# Shaping a nanobody against the zinc uptake regulation protein

A tyrosine stood out from a helix of our target, the zinc uptake regulation protein, with a leucine, an alanine and an arginine close by. Our nanobody began on this patch.

Target: MQRMTRQRAAVSEVLADTEDFRSAQQLHDMLREAGHSVGLATVYRTMQTLAENGDVDVLRNAEGESLFRRCRKQVHHHHLVCRVCGRTVELDAGIVEQWAAEVGQSHGFVDVEHTAELFGTCAECTAAGAVGTRDA

Starting nanobody: QVQLVESGGGLVQSGDSLRLSCTASGRISDFIVVGWYRQAPGKRRELVADISLQGYTDYADSVKGRFTISRDNTKDTVYLQMNSLKPEDTAVYYCNALKRFSTTEYWGKGTQVTVSS

Predicted starting complex, target first:
């Protein structure tokens, strides 16, 4: 119990330092750099617990790996995420939201929900010669 | 119901090497992290080494440079190569596997490693 509290506090600290989505491995690296001695399995379990409780935002990349970010309180967000470094751009996708609402209304649905995430390689990673791998 | 079976423990002298194996009854690739923990009498279970599905590794400071964790998905097995063993390494060694996309984890029954001076 007490160990979980310290571990959650450490994770919250590193999550607060960025707005980008991060893998569990990236979070583990950030925790080690911040001086925390936390195992890789512990980071994965902690992030999965936080995700199940709705305390963090979760995306899946093309390789099926979960990416995590501090939960934002608000509204539907669409994201453009670098598959190499995790740089995230919040998108204003009002056209997509309008289309989804109109399709739902035309078929008599209410409270329609959708999700749309875009993945690519950011300019900085492209300039560095990086291309995100799609291998499993 | 996945079962993890450890093997390779035993009694050795200081400076010797041992290789532990952890074999899963199902596919080891179903687990995002597999690792080794150890527990000496009267002490808490501690992490020794972890390896992720992608091959990322982590080690306790006390074993860095002496122990190597590796993963062979074709044999559904994770290995711990323990070199330059010390009496302080004496413990029961447990395999742990964390299922992908879940908080579900499995533990093996453990294998004894005893290092005499």
């Amino acid at each position: 119990m007490q160990r979980m509290t310290r571990q959650r506090a450490a994770v919250s600290e590193v999550l607060a330092d960025t707005e980008d989505f991060r893998s569990a491995q990236q979070l583990h690296d950030m925790l080690r750099e911040a001086g925390h001695s936390v195992g890789l399995a512990t980071v994965y379990r902690t992030m999965q617990t936080l995700a199940e409780n709705g305390d963090v935002d979760v995306l899946r990349n093309a390789e099926g790996e979960s990416l995590f970010r501090r939960c934002r309180k608000q509204v539907h967000h669409h994201h453009l995420v670098c598959r190499v470094c995790g740089r995230t751009v919040e998108l204003d996708a009002g056209i997509v939201e309008q289309w989804a609402a109109e399709v739902g209304q035309s078929h008599g649905f209410v409270d329609v929900e959708h999700t749309a995430e875009l993945f690519g390689t950011c300019a900085e990673c492209t300039a560095a010669g990086a291309v995100g791998t799609r291998d499993a | 119901q996945v079962q993890l079976v450890e093997s390779g423990g035993g009694l050795v002298q200081s400076g010797d090497s041992l290789r532990l194996s952890c074999t899963a009854s199902g596919r080891i690739s179903d687990f995002i992290v597999v690792g080794w923990y150890r527990q000496a009498p009267g002490k808490r279970r501690e992490l020794v080494a972890d390896i992720s599905l992608q091959g990322y590794t982590d080690y306790a400071d006390s074993v860095k440079g002496r122990f190597t964790i590796s993963r062979d998905n074709t044999k559904d097995t994770v290995y711990l190569q323990m070199n330059s063993l010390k009496p302080e390494d004496t413990a029961v060694y447990y395999c742990n596997a964390l299922k992908r996309f879940s908080t579900t984890e499995y533990w093996g029954k453990g294998t004894q490693v005893t290092v005499s001076s």

Every structure and every change in binding here came from prediction, with nothing measured at the bench. Numbering runs sequentially along each chain, without an antibody scheme. Mutations were always in the nanobody, and each design was built on and compared with the best so far, the template.

## 1. I32G, V33R and S52N

We began at that tyrosine, target Y44. In CDR1, I32 rested against it, and V33 covered target L40, A41 and Y44. S52 in CDR2 only grazed the patch. Predicted binding was reduced, and no reliable pose emerged. Trading hydrophobic side chains for glycine and a charge probably suited this nonpolar surface poorly.

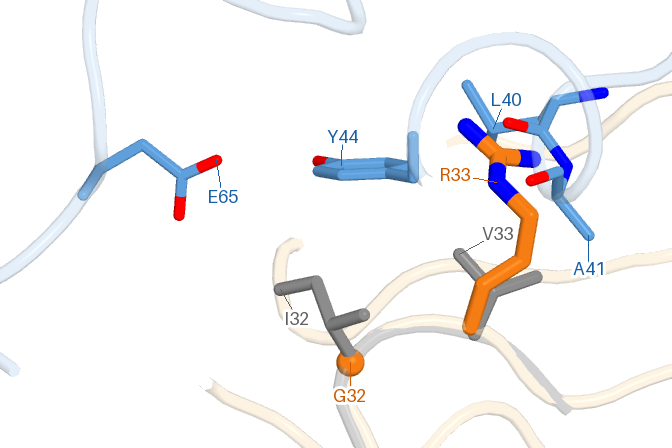
V33R and I32G overlaid on the template's pose near target L40, A41 and Y44, with old side chains gray, new ones orange and target residues blue. These views use one predicted model apiece and draw its polar contacts as dashes; a bond that most other predictions lack is treated as absent in the text.

## 2. I32V and D50Y

I32 leaned on target Y44, while D50 in CDR2 hydrogen-bonded to the backbone of target L40 and A41. This was a poorer predicted binder, with no trustworthy placement. Those target residues begin a helix, where free backbone NH groups welcome a carboxylate, so tyrosine may have been a bad substitute.

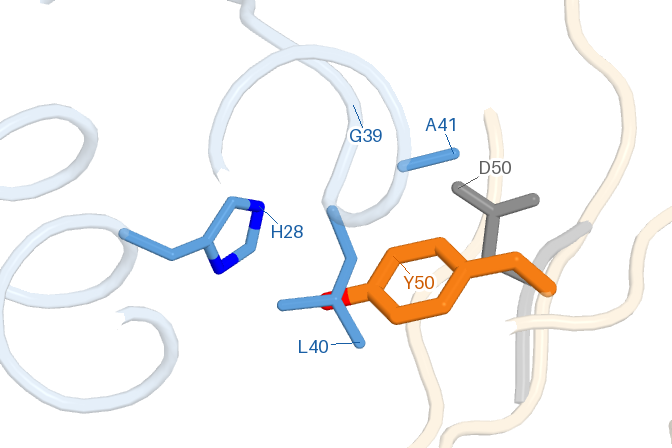
D50Y overlaid on the template's pose beside target G39, L40 and A41.

## 3. Q54R, F101Q and T103K

Q54 in CDR2 hardly reached the target. In CDR3, F101 lay against target R60 and G64, and T103 against R45 and Q48. Predicted binding was weaker, and the pose uncertain. Losing a ring while adding positive charge near target arginines could explain it.

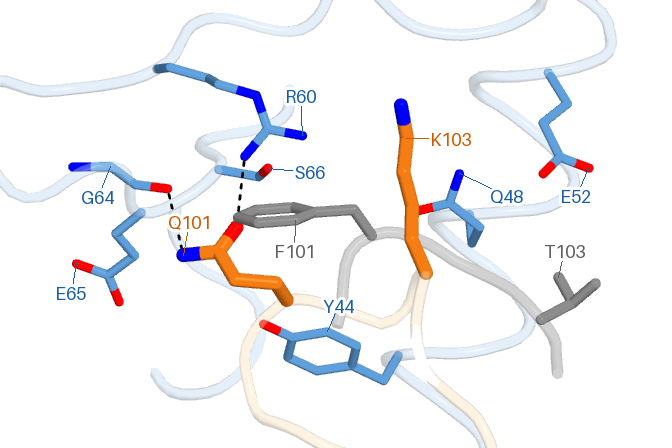
F101Q and T103K with target Y44, Q48, R60 and G64.

## 4. Y56G, Y59F and F101L

In CDR2, Y56 contacted target Q25 and Y59 brushed R32, while F101 met R60 and G64. The combination was expected to reduce affinity and gave no dependable complex. Removing rings on both flanks of the site plausibly cost packing.

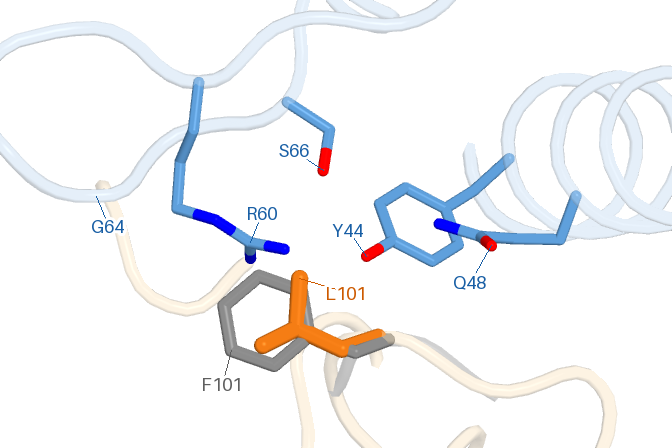
F101L near target Y44, R60 and G64.

## 5. D58A, T103I and E105K

D58 in CDR2 hydrogen-bonded to target H28 and formed a salt bridge with R32. T103 touched target R45 and Q48, and E105 in CDR3 paired with R45. The mutations were predicted to be deleterious, leaving the pose unresolved. E105K, which would turn attraction into repulsion, was a natural suspect, though never tested alone.

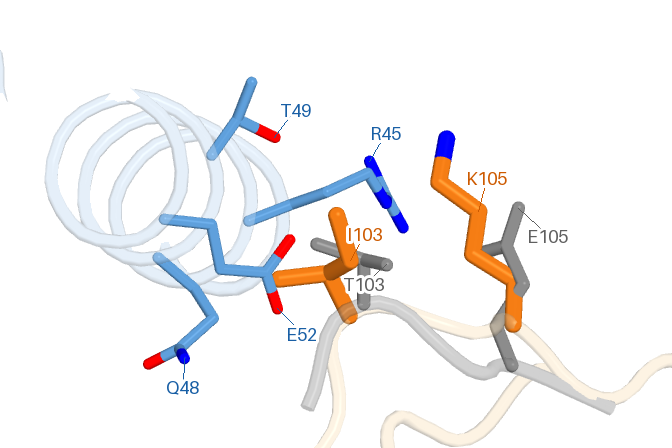
T103I and E105K overlaid on the template's pose near target R45 and Q48.

## 6. D58S and R100K

D58 held target H28 and R32, whereas R100 in CDR3 only skimmed E63 and G64. Predicted binding was improved, and this became the template. S58 lightly touched target H28, G39 and L40, and K100 made no lasting contact, so the salt bridge was evidently dispensable. The mutated residues' own contacts did not explain the gain, although Y56 now also reached target H28, D29 and L40.

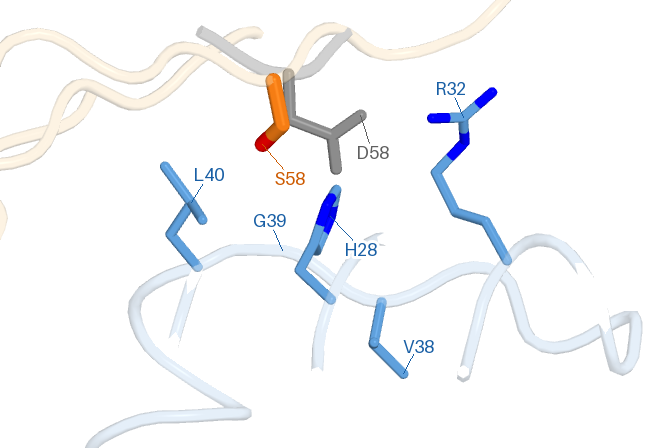
D58S among target H28, R32, G39 and L40.

## 7. D50N and S102E

D50 bound the backbone of target L40 and A41, and S102 in CDR3 was just within reach of Q48. Predicted binding was much weaker, with no credible pose. Asparagine keeps aspartate's shape without its charge, suggesting that the helix start wanted an anion, but S102E may have contributed.

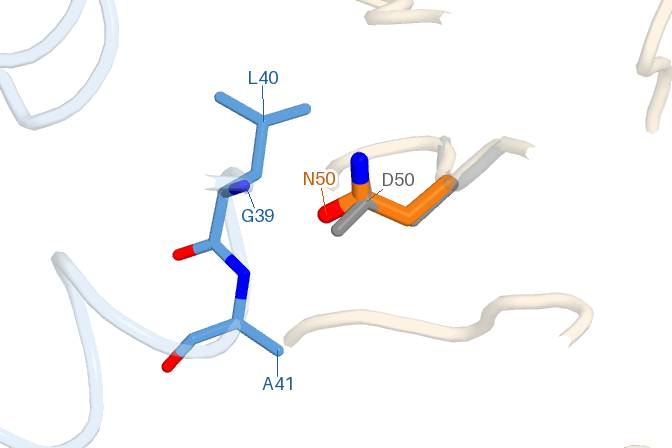
D50N overlaid on the template's pose at target G39, L40 and A41.

## 8. Y56D, S58R and F101R

Y56 lay across target Q25, H28 and L40 and hydrogen-bonded to D29. S58 sat at the margin, and F101 rested on target R60. This was a far poorer predicted binder that could not be placed reliably. Aspartate facing target D29 and arginine facing R60 probably replaced ring packing with repulsion.

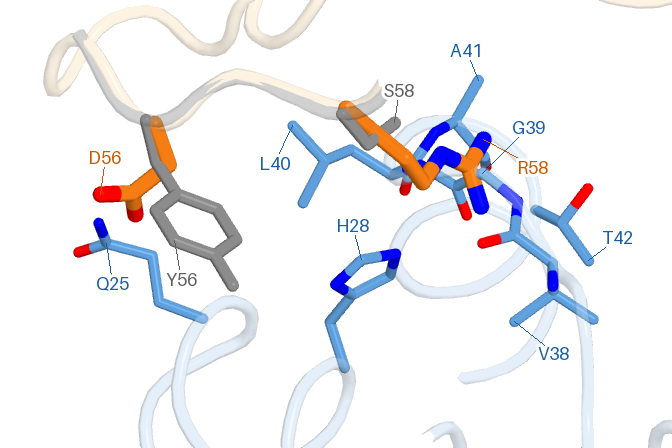
Y56D and S58R overlaid on the template's pose near target Q25, H28 and L40.

## 9. I32M and F101Y

I32 contacted target Y44, and F101 contacted R60. The pair was expected to enhance affinity, and both were carried forward. M32 stayed on target Y44, while Y101 kept R60 and added a hydrogen bond to the backbone of G64. The hydroxyl may have anchored the ring, though flexible methionine could also have fitted better.

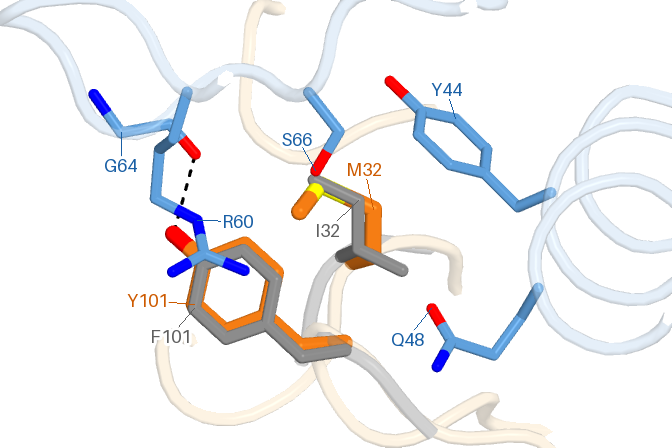
F101Y and I32M with target Y44, R60 and G64.

## 10. D50E, L98V and K100Q

D50 sat against target G39 and L40, bonding to the backbone of L40 and A41. L98 in CDR3 touched target A41, Y44 and R45, and K100 had no stable partner. Predicted binding was stronger, and all three mutations entered the template.

E50 and V98 kept their predecessors' contacts, and Q100 grazed target Y44 and G64. Elsewhere, S52 and Q54 engaged target Q25, and Q54 met E65, while V33 left Y44 and S58 left L40. A longer acid and a smaller hydrophobe perhaps let the nanobody settle differently, but no single mutation could be credited.

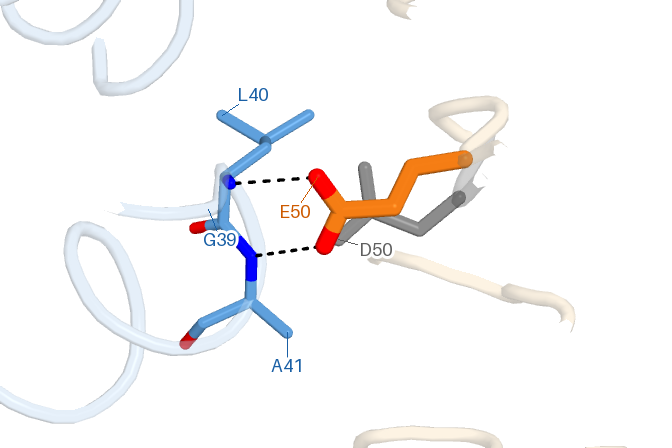
D50E at target G39, L40 and A41.

## 11. V98I and S102N

V98 nestled among target A41, Y44 and R45, while S102 brushed Y44 and Q48. Predicted binding was reduced. I98 kept target Y44 and R45 but lost A41, and N102 remained peripheral. Since leucine had reached A41, shape may have mattered more than size.

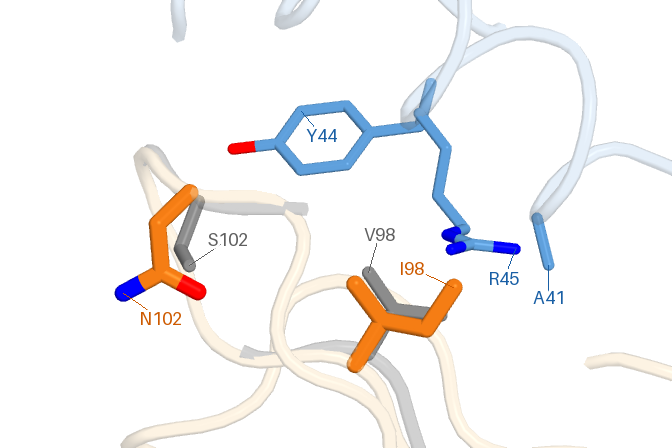
V98I and S102N with target A41, Y44 and R45.

## 12. E50H and Y56Q

E50 bound the target's helix start, and Y56 covered Q25, H28, D29 and L40, hydrogen-bonding to H28 and D29. These mutations were predicted to be strongly deleterious, and no convincing pose survived. Losing the carboxylate and the ring together likely undid CDR2's hold.

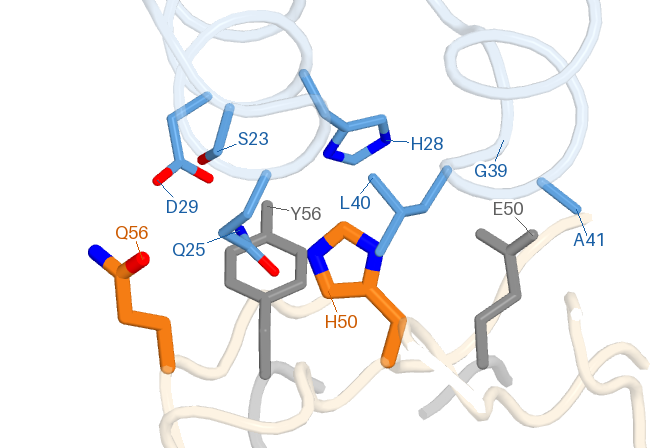
Y56Q and E50H near target Q25, H28, D29, L40 and A41.

## 13. Q54L, Y101F and T103R

Q54 hydrogen-bonded to target Q25 and touched E65. Y101 lay on target R60 and bonded to the G64 backbone, and T103 contacted Q48 and, through its own backbone, R45. Affinity was expected to fall sharply, and the placement was unreliable. Lost hydrogen bonds and an arginine beside target R45 were both plausible causes.

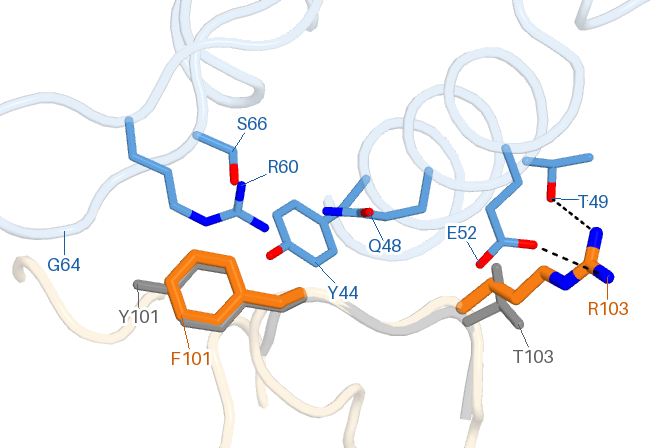
Y101F and T103R with target Y44, Q48, R60 and G64.

## 14. Y56F and Y101L

Y56 hydrogen-bonded to target H28 and D29, and Y101 to the backbone of G64. Predicted binding was greatly reduced. F56 retained only target Q25. L101 kept R60 and its own backbone bond to target Y44, but lost G64. Hydrophobic bulk apparently could not replace the tyrosines' polar contacts, although their separate shares were unknown.

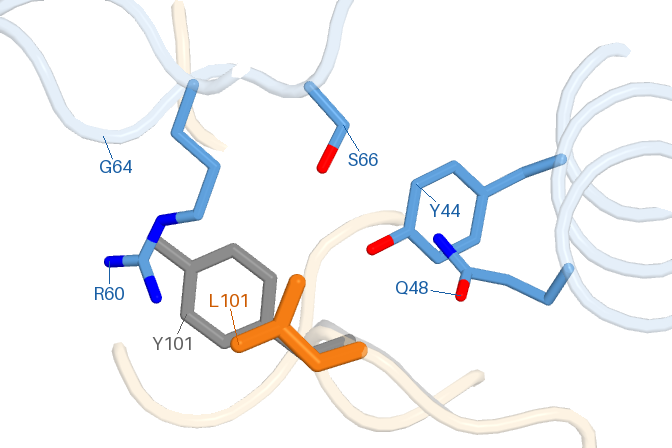
Y101L with target Y44, R60 and G64.

## 15. V33F and N96G

V33 rested on target L40 and A41, and N96 in CDR3 skimmed A41. The result was a much poorer predicted binder. F33 added target Y44 and S58 regained L40, but G96 had no steady contact, and S52 and Q54 lost Q25. The larger ring may have displaced CDR2, or glycine may have loosened CDR3.

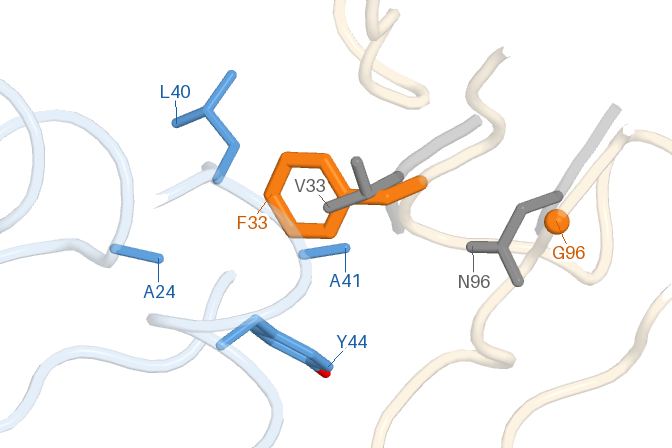
V33F and N96G near target L40, A41 and Y44.

## 16. V33D and S52Q

V33 covered target L40 and A41, and S52 hydrogen-bonded to Q25. Predicted binding was far weaker, without a well-defined pose. Burying a charge against nonpolar side chains was probably costly, and glutamine may have crowded target Q25.

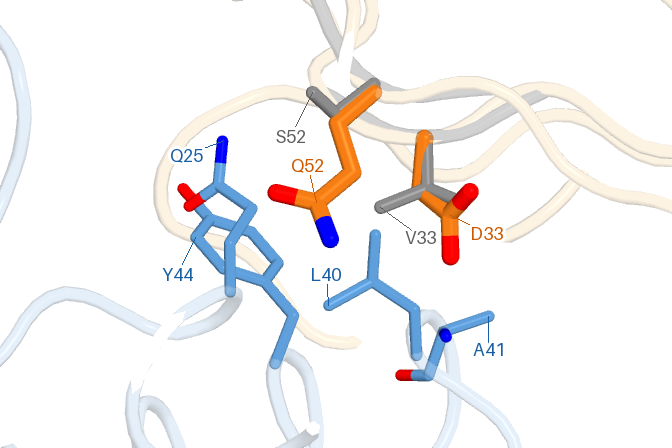
V33D and S52Q overlaid on the template's pose near target Q25, L40 and A41.

## 17. Y101F and T103P

Y101 bonded to the backbone of target G64, and T103 met R45 and Q48. The pair was expected to reduce affinity. F101 still touched target R60 and G64, but without the G64 hydrogen bond. P103 kept the backbone bond to target R45 and packed against R45, Q48 and E52, while S52 and Q54 lost Q25. The extra packing seemingly failed to repay the lost hydrogen bonds.

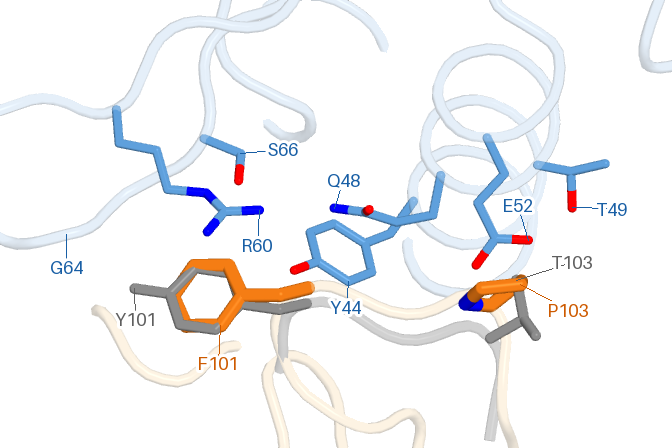
Y101F and T103P with target Y44, Q48, E52, R60 and G64.

## What this target wanted

Design 10 was the best overall, carrying I32M, D50E, D58S, L98V, R100Q and F101Y. It was a far better predicted binder than the start, with a confidently modelled interface.

Final nanobody: QVQLVESGGGLVQSGDSLRLSCTASGRISDFMVVGWYRQAPGKRRELVAEISLQGYTSYADSVKGRFTISRDNTKDTVYLQMNSLKPEDTAVYYCNAVKQYSTTEYWGKGTQVTVSS

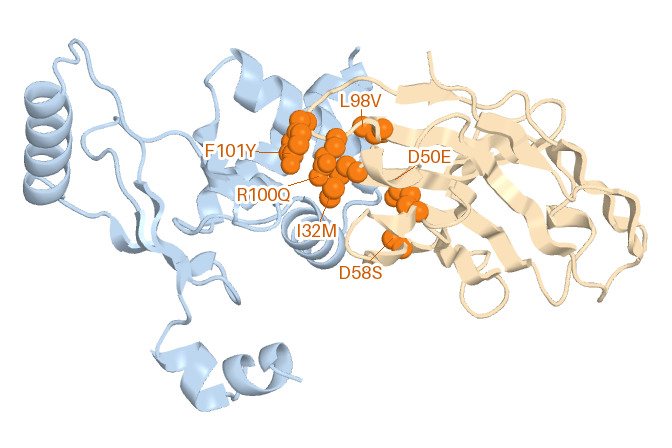
The final complex, with the target pale blue, the nanobody pale orange and side chains that differ from the start as orange spheres.

Most mutations came in groups, so the lessons for single positions remained inferences. At the center, the predictions favored moderate hydrophobes, M32, V33 and V98, on target L40, A41 and Y44, and an acid at nanobody position 50 for the helix start. On the flanks they favored tyrosines that both packed and hydrogen-bonded: Y56 at target H28 and D29, and Y101 at R60 and G64. Polar S52 and Q54 served target Q25, serine sufficed at position 58, and T103 and acidic E105 held target R45.

The predictions argued against charge or a large ring at nanobody position 33, losing the acid at 50, replacing either tyrosine, and placing positive charge near target R45 or R60.